# Side-chain substitutions in a minibinder against a rosid Nudix hydrolase-like protein

A protein surface that mixes charged and nonpolar groups poses a chemical problem: a partner must cover the nonpolar parts without stripping water from charges it cannot compensate. The site studied here, on a Nudix hydrolase-like protein from rosids, was of this kind, with glutamates and arginines alongside aliphatic and aromatic side chains.

Target sequence: MTTMVSQESVVASVSRTGRDLQRYRKGRRQVVGCIPYRYIIGDQTSLGANEELEVLVITSKKGKRMLFPKGGWEMDESKKEAALRETIEEAGVRGIVEGKLGKWRFKGKNYGYEGYMFPLLVQEQFEIWPEQSVRQRTWMNVSEAREVCQQRWMKEALERLVDRLKGHKLDDVKELVVVGSVQCTGDANSD

Starting binder, a helical protein of 63 residues: MYSREDADRIMLALIEIYGEGPRAQELLEILRRRDYEGFERFLERRRGEKMAEELREEPRERR

Binding was never measured, and every structure and effect described here came from computational prediction. Each mutant was made from, and compared with, the best design up to that point, termed the current lead.

## R23→Y/E57→S

Binder R23, in helix 2, formed a salt bridge with target E74 while lying near the like charge of target R85. Binder E57, in helix 3, had no persistent contact. Predicted binding dropped with the two mutations. The binder shifted, and S57 hydrogen-bonded to target R29, but Y23 found no stable partner and binder L14 left target P130. The lost salt bridge may have contributed, although neither mutation was tested alone.

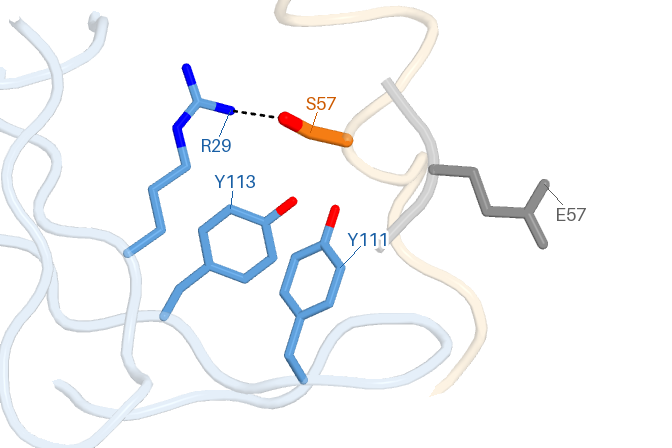
E57→S near target R29, Y111 and Y113, with the old binder overlaid on the new pose; in the close-ups, old side chains are gray, new ones orange and target residues blue. The close-ups each come from a single predicted structure, whose polar contacts are dashed; the text goes by what most predictions agree on, which may be fewer bonds.

## R47→L/K50→R

In helix 3, binder R47 lay against target E131 and V134 and hydrogen-bonded to K61, P130 and S133. Binder K50 paired with the target's acidic cluster of E86, E89, E90 and E131. The mutant's predicted affinity increased greatly, and it became the current lead.

L47 gave up the hydrogen bonds but still rested on target E131 and V134. R50 kept the salt bridges and added close packing with target E89 and E131, despite the nearby positive R85. Leucine plausibly suited the valine surface, while the broad guanidinium group could span several carboxylates. This comparison could not divide the credit.

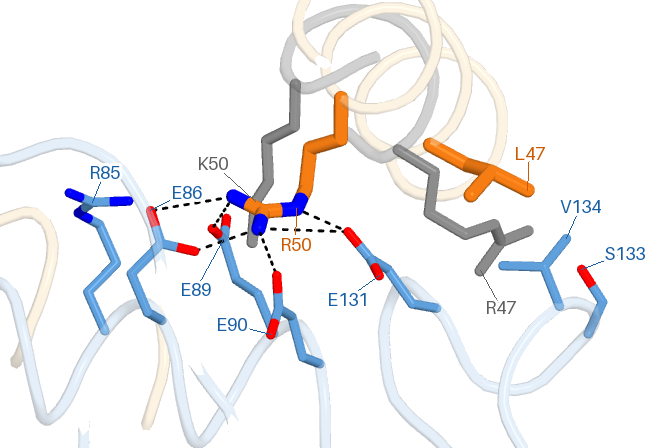
R47→L/K50→R with target R85, E86, E89, E90, E131, S133 and V134.

## A13→F

Binder A13, in helix 1, sat against target R94 and F126. In the model, phenylalanine appeared to impair binding. The ring reached target L84 and I88 but left F126, and the pose moved, breaking the salt bridge from binder E16 to target R94 and taking binder R9 off target F126. The added bulk probably displaced the helix.

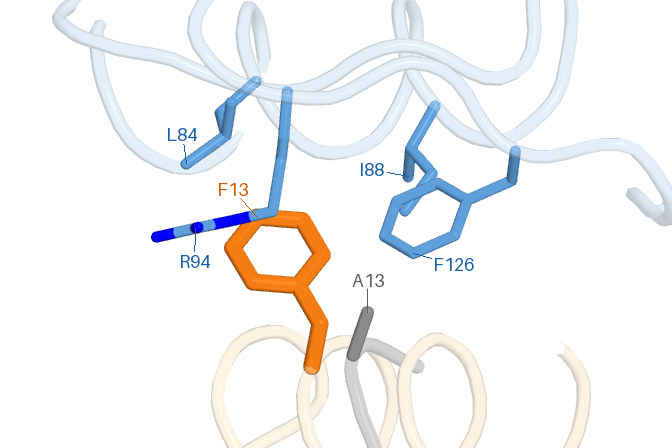
A13→F among target L84, I88, R94 and F126.

## R4→E/E54→R

Binder R4, in helix 1, made no lasting contact, whereas E54, in helix 3, formed a salt bridge with target K61. So mutated, the binder was predicted to bind more strongly, and both mutations were carried forward.

E4 remained unengaged, and R54 lay against target K61 despite their like charges. However, the pose shifted: binder R9 hydrogen-bonded to the backbone of target Q125, binder F39 met target I128, and binder P59 met target Y113. The gain may have come from this reseating, since the local chemistry did not explain it.

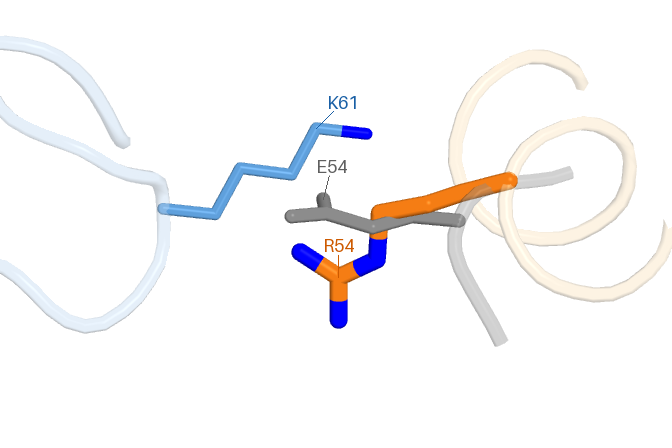
E54→R beside target K61.

## R60→G

Binder R60, late in helix 3, only grazed target K109. Computed binding stayed about level with glycine, and the current lead was kept. G60 had no regular partner. In an altered pose, binder P59 exchanged target Y113 for Y111, and binder E57 paired with target R29. The arginine seemed dispensable.

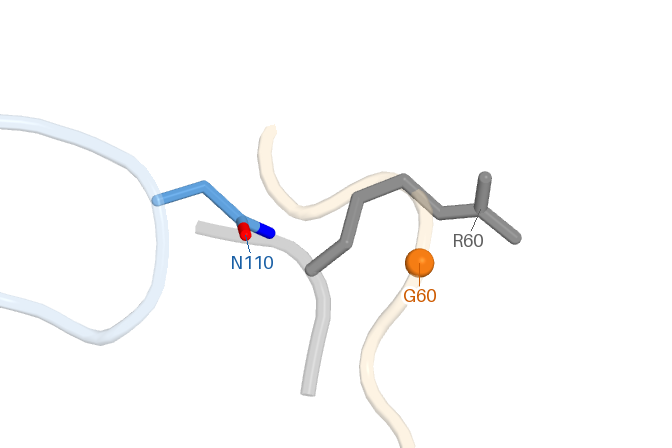
R60→G near target N110.

## R23→K

In the current lead, binder R23 merely brushed target S15. The lysine mutant roughly matched the lead in predicted affinity and was not adopted. K23 held no contact, while binder E57 again bridged to target R29. A conservative exchange at the margin of the interface presumably had little to disturb.

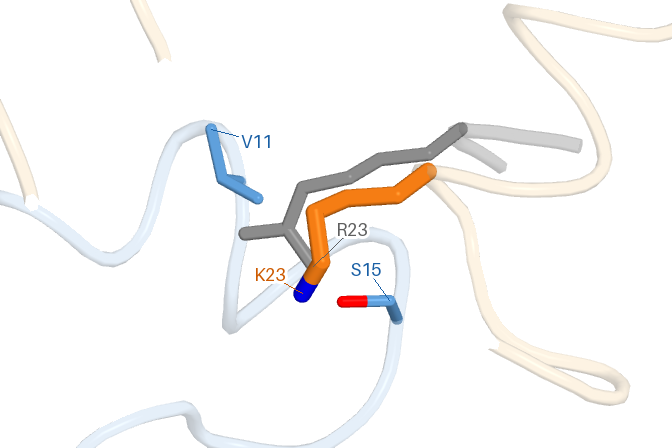
R23→K near target V11 and S15.

## P59→R

Binder P59, toward the end of helix 3, rested on target Y113. Arginine appeared to improve modelled binding, and this mutant became the current lead.

R59 itself did not hold onto the target, but the pose changed and its neighbors engaged. Binder E57 hydrogen-bonded to target Y113, binder R60 lay on target Y111, and binder E61 made a backbone hydrogen bond to target N110. Proline lacks an amide hydrogen and restricts the backbone, so its removal may have let this segment settle against the target.

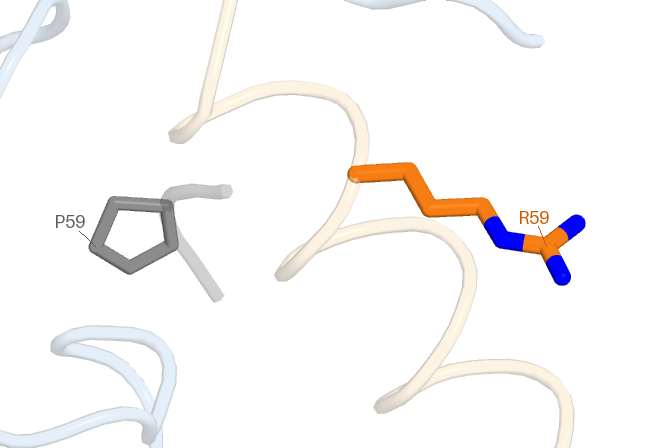
P59→R, with the old binder overlaid on the new pose and no target residue near enough to draw.

## E53→K

Binder E53, in helix 3, formed a salt bridge with target R29, close to the similarly charged target E74. With this charge reversed, the binder was predicted to bind far less strongly. K53 paired with target E74 instead, and binder E57 and E61 lost their respective contacts with target Y113 and G108. The R29 pairing may have positioned the end of the helix in a way that the new bridge could not.

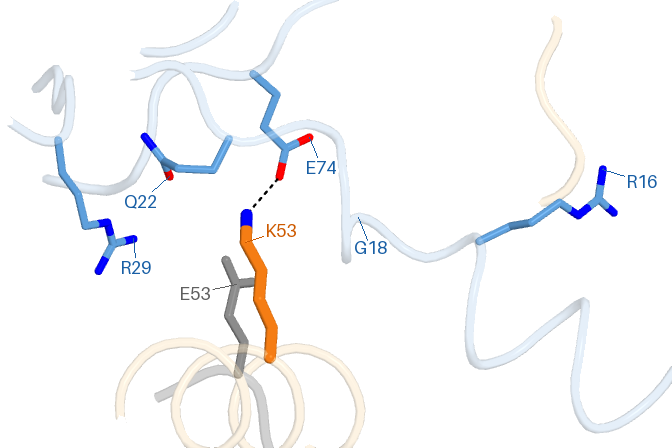
E53→K amid target R16, G18, Q22, R29 and E74.

## R50→L/E53→M

Binder R50 engaged the target's acidic cluster, and binder E53 paired with target R29. Given nonpolar residues at both positions, predicted binding fell. L50 still lay against target E89 and E131 but could form no salt bridges, and M53 scarcely reached target E74. Packing alone apparently did not replace the charge pairs, though the cost of each mutation was unresolved.

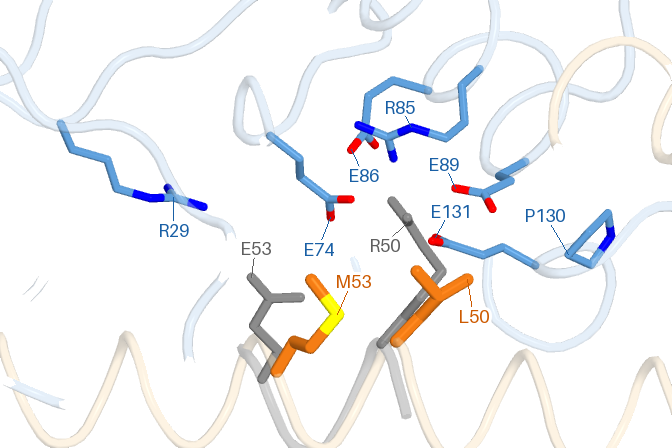
R50→L/E53→M with target R29, E74, R85, E86, E89, P130 and E131.

## R50→K

This mutation restored the original lysine where binder R50 bridged target E86, E89, E90 and E131. Computed affinity decreased relative to the current lead. K50 retained most of these partners but lost E90, and binder F39 left target I128. This isolated change suggested that arginine's wider hydrogen-bonding reach mattered beyond its charge, and that it had contributed to the earlier gain from R47→L/K50→R.

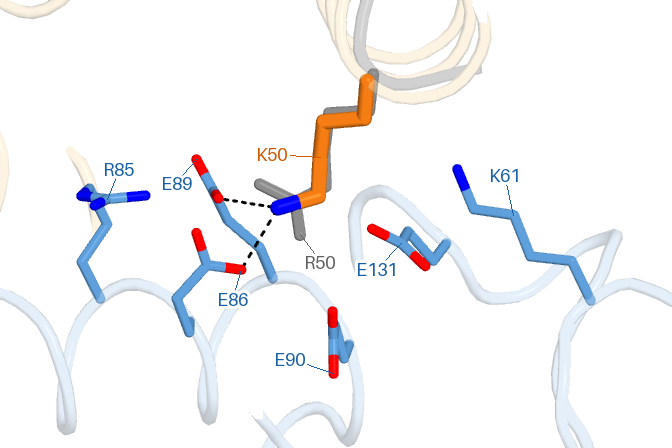
R50→K with target K61, R85, E86, E89, E90 and E131.

## R9→E

Binder R9, in helix 1, formed a salt bridge with target E124, hydrogen-bonded to the Q125 backbone and lay along F126. Glutamate appeared to impair predicted binding severely. The pose moved, and E9 retained only the contact with target F126. A carboxylate would be expected to repel target E124 and could not replace arginine as a hydrogen-bond donor.

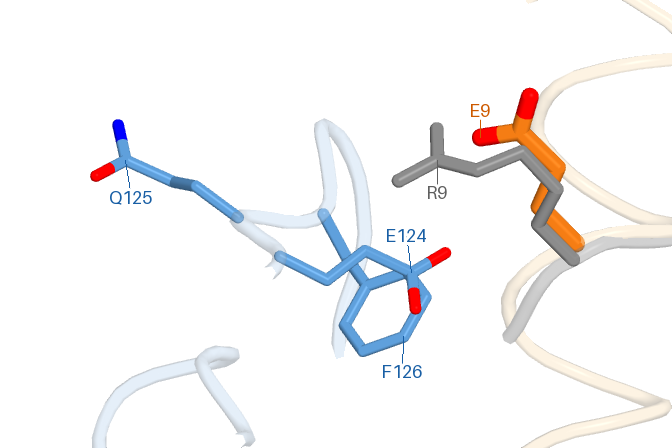
R9→E beside target E124, Q125 and F126.

## A13→Q

Binder A13 still occupied its place against target R94 and F126. With glutamine there, the binder was expected to bind much less strongly. Q13 kept both contacts and hydrogen-bonded to target R94, but the salt bridge between that arginine and binder E16 disappeared. Phenylalanine had broken the same bridge, suggesting that larger residues, whether polar or aromatic, interfered with it.

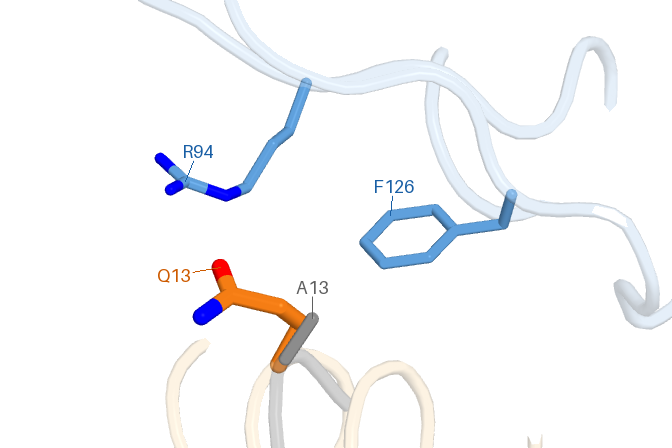
A13→Q against target R94 and F126.

## L47→F

Binder L47 was seated on target E131 and V134. Modelled binding dropped with phenylalanine. F47 left V134 and lay against target E89, P130 and E131, while in the shifted pose binder F39 and L43 both lost target I128. The rigid ring probably fitted less well than leucine and disturbed the packing along helix 3.

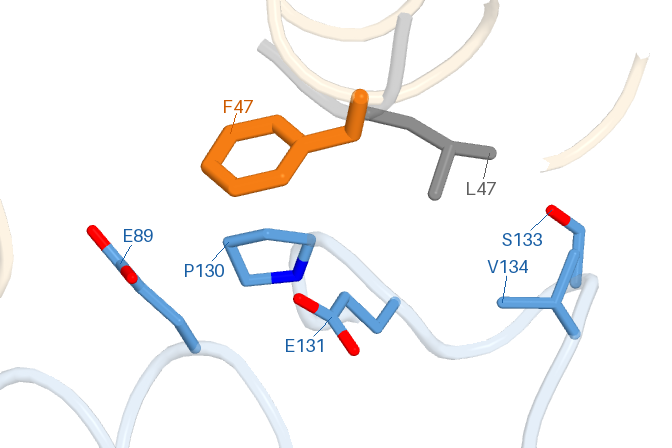
L47→F with target E89, P130, E131, S133 and V134.

## R46→H/E61→R

In helix 3, binder R46 formed a salt bridge with target E89, near target R85. Binder E61 lay against target G108, Y111 and Y113, hydrogen-bonding to Y113 and the backbone of K109 and N110. Predicted affinity decreased sharply, and the mutant could not be placed reliably on the target. Histidine is shorter than arginine and mostly neutral, and arginine cannot accept hydrogen bonds as glutamate does, so either mutation could have been responsible.

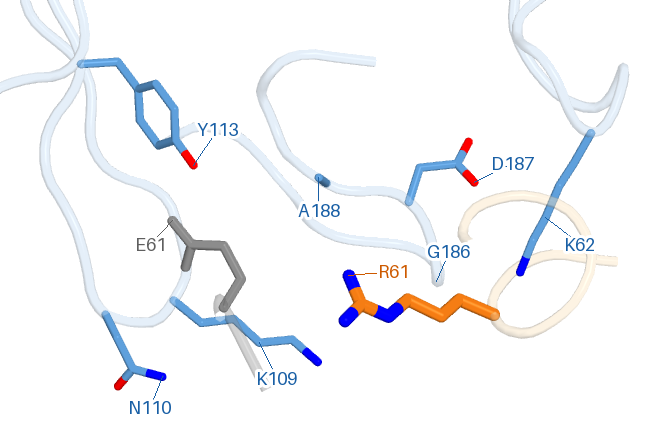
E61→R, overlaid on the earlier design's pose, near target K62, K109, N110, Y113 and G186 to A188.

## I10→A/R60→G

Binder I10, in helix 1, contacted target F126, and binder R60 lay on target Y111. Shortening both appeared to have little effect on computed binding, and the current lead stood. A10 only skimmed target F126 and I128, G60 made no persistent contact, and binder E61 lost part of its hold on the target loop. New packing, of binder L14 and I17 on target I88 and binder L43 on target W129, may have compensated.

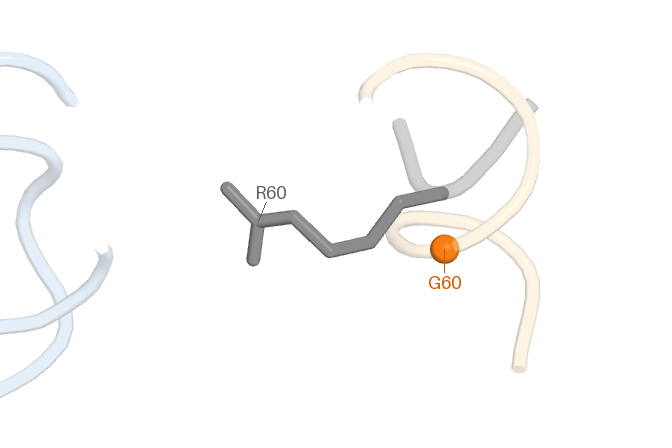
R60→G, with the old binder overlaid on the new pose and no target residue within drawing range.

## A7→R/M51→Q

Binder A7, in helix 1, lightly touched target I128, and M51, in helix 3, had no consistent partner. With both mutated, the binder was predicted to bind far less strongly, and its position on the target became uncertain. Such sparse contacts did not explain the loss. Crowding by R7 or a disturbance of the binder's own fold remained conjectures.

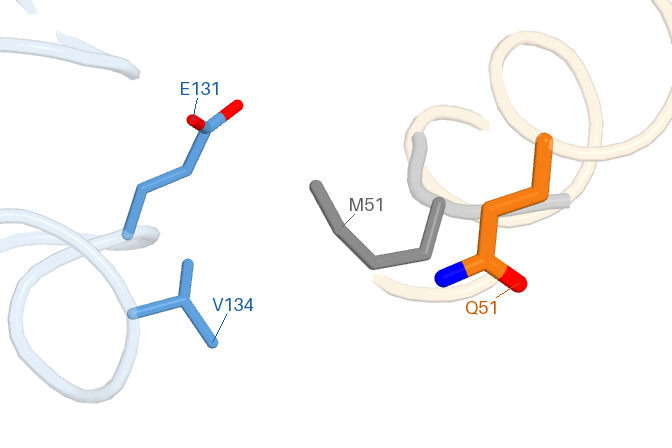
M51→Q near target E131 and V134.

## E49→L

Binder E49, in helix 3, had no sustained contact with the target. Predicted binding dropped steeply with leucine. L49 met target V14, but the pose shifted, and packing was lost between binder D6, F39 and R50 and target E127, I128 and E131, respectively. The new nonpolar contact may have drawn the binder out of a better arrangement.

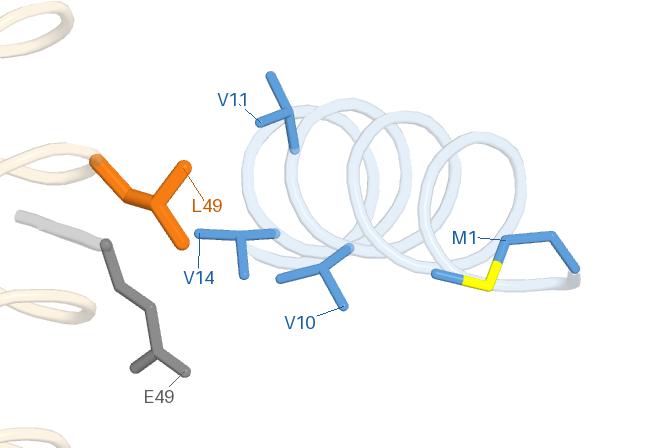
E49→L near target M1, V10, V11 and V14.

## The resulting design and the preferences of the site

The best design overall carried R4→E/R47→L/K50→R/E54→R/P59→R. It was predicted to bind far more strongly than the starting binder, through a confidently modelled interface.

Final sequence: MYSEEDADRIMLALIEIYGEGPRAQELLEILRRRDYEGFERFLERRLGERMAERLREERRERR

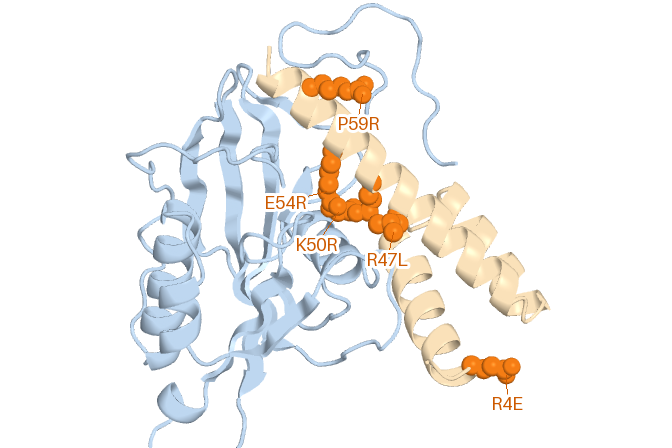
The whole final complex, with the target in pale blue, the binder in pale orange and side chains that differ from the start as orange spheres.

On helix 1, the predictions favored arginine at position 9 for target E124 and Q125, and a small residue at 13 that left binder E16 paired with target R94. On helix 3, they favored arginine at 50 for the acidic cluster, leucine over phenylalanine at 47 for target V134, and glutamate at 53 for target R29. Arginine was preferred to proline at 59, where the neighboring residues met the target's G108 to Y113 segment. Binder R46 and E61 seemed worth preserving, although they were tested only together. Binder I17 on target L84, and binder F39 and L43 on target I128, supplied nonpolar packing but were never varied.

The predictions tolerated lysine at 23, glycine at 60 and, alongside that glycine, alanine at 10. They disfavored charge reversal at 9 or 53, larger residues at 13, leucine at 49, and the pairs R50→L/E53→M and A7→R/M51→Q. Overall, they favored keeping the established charge pairs and close packing over adding contacts that came at their expense.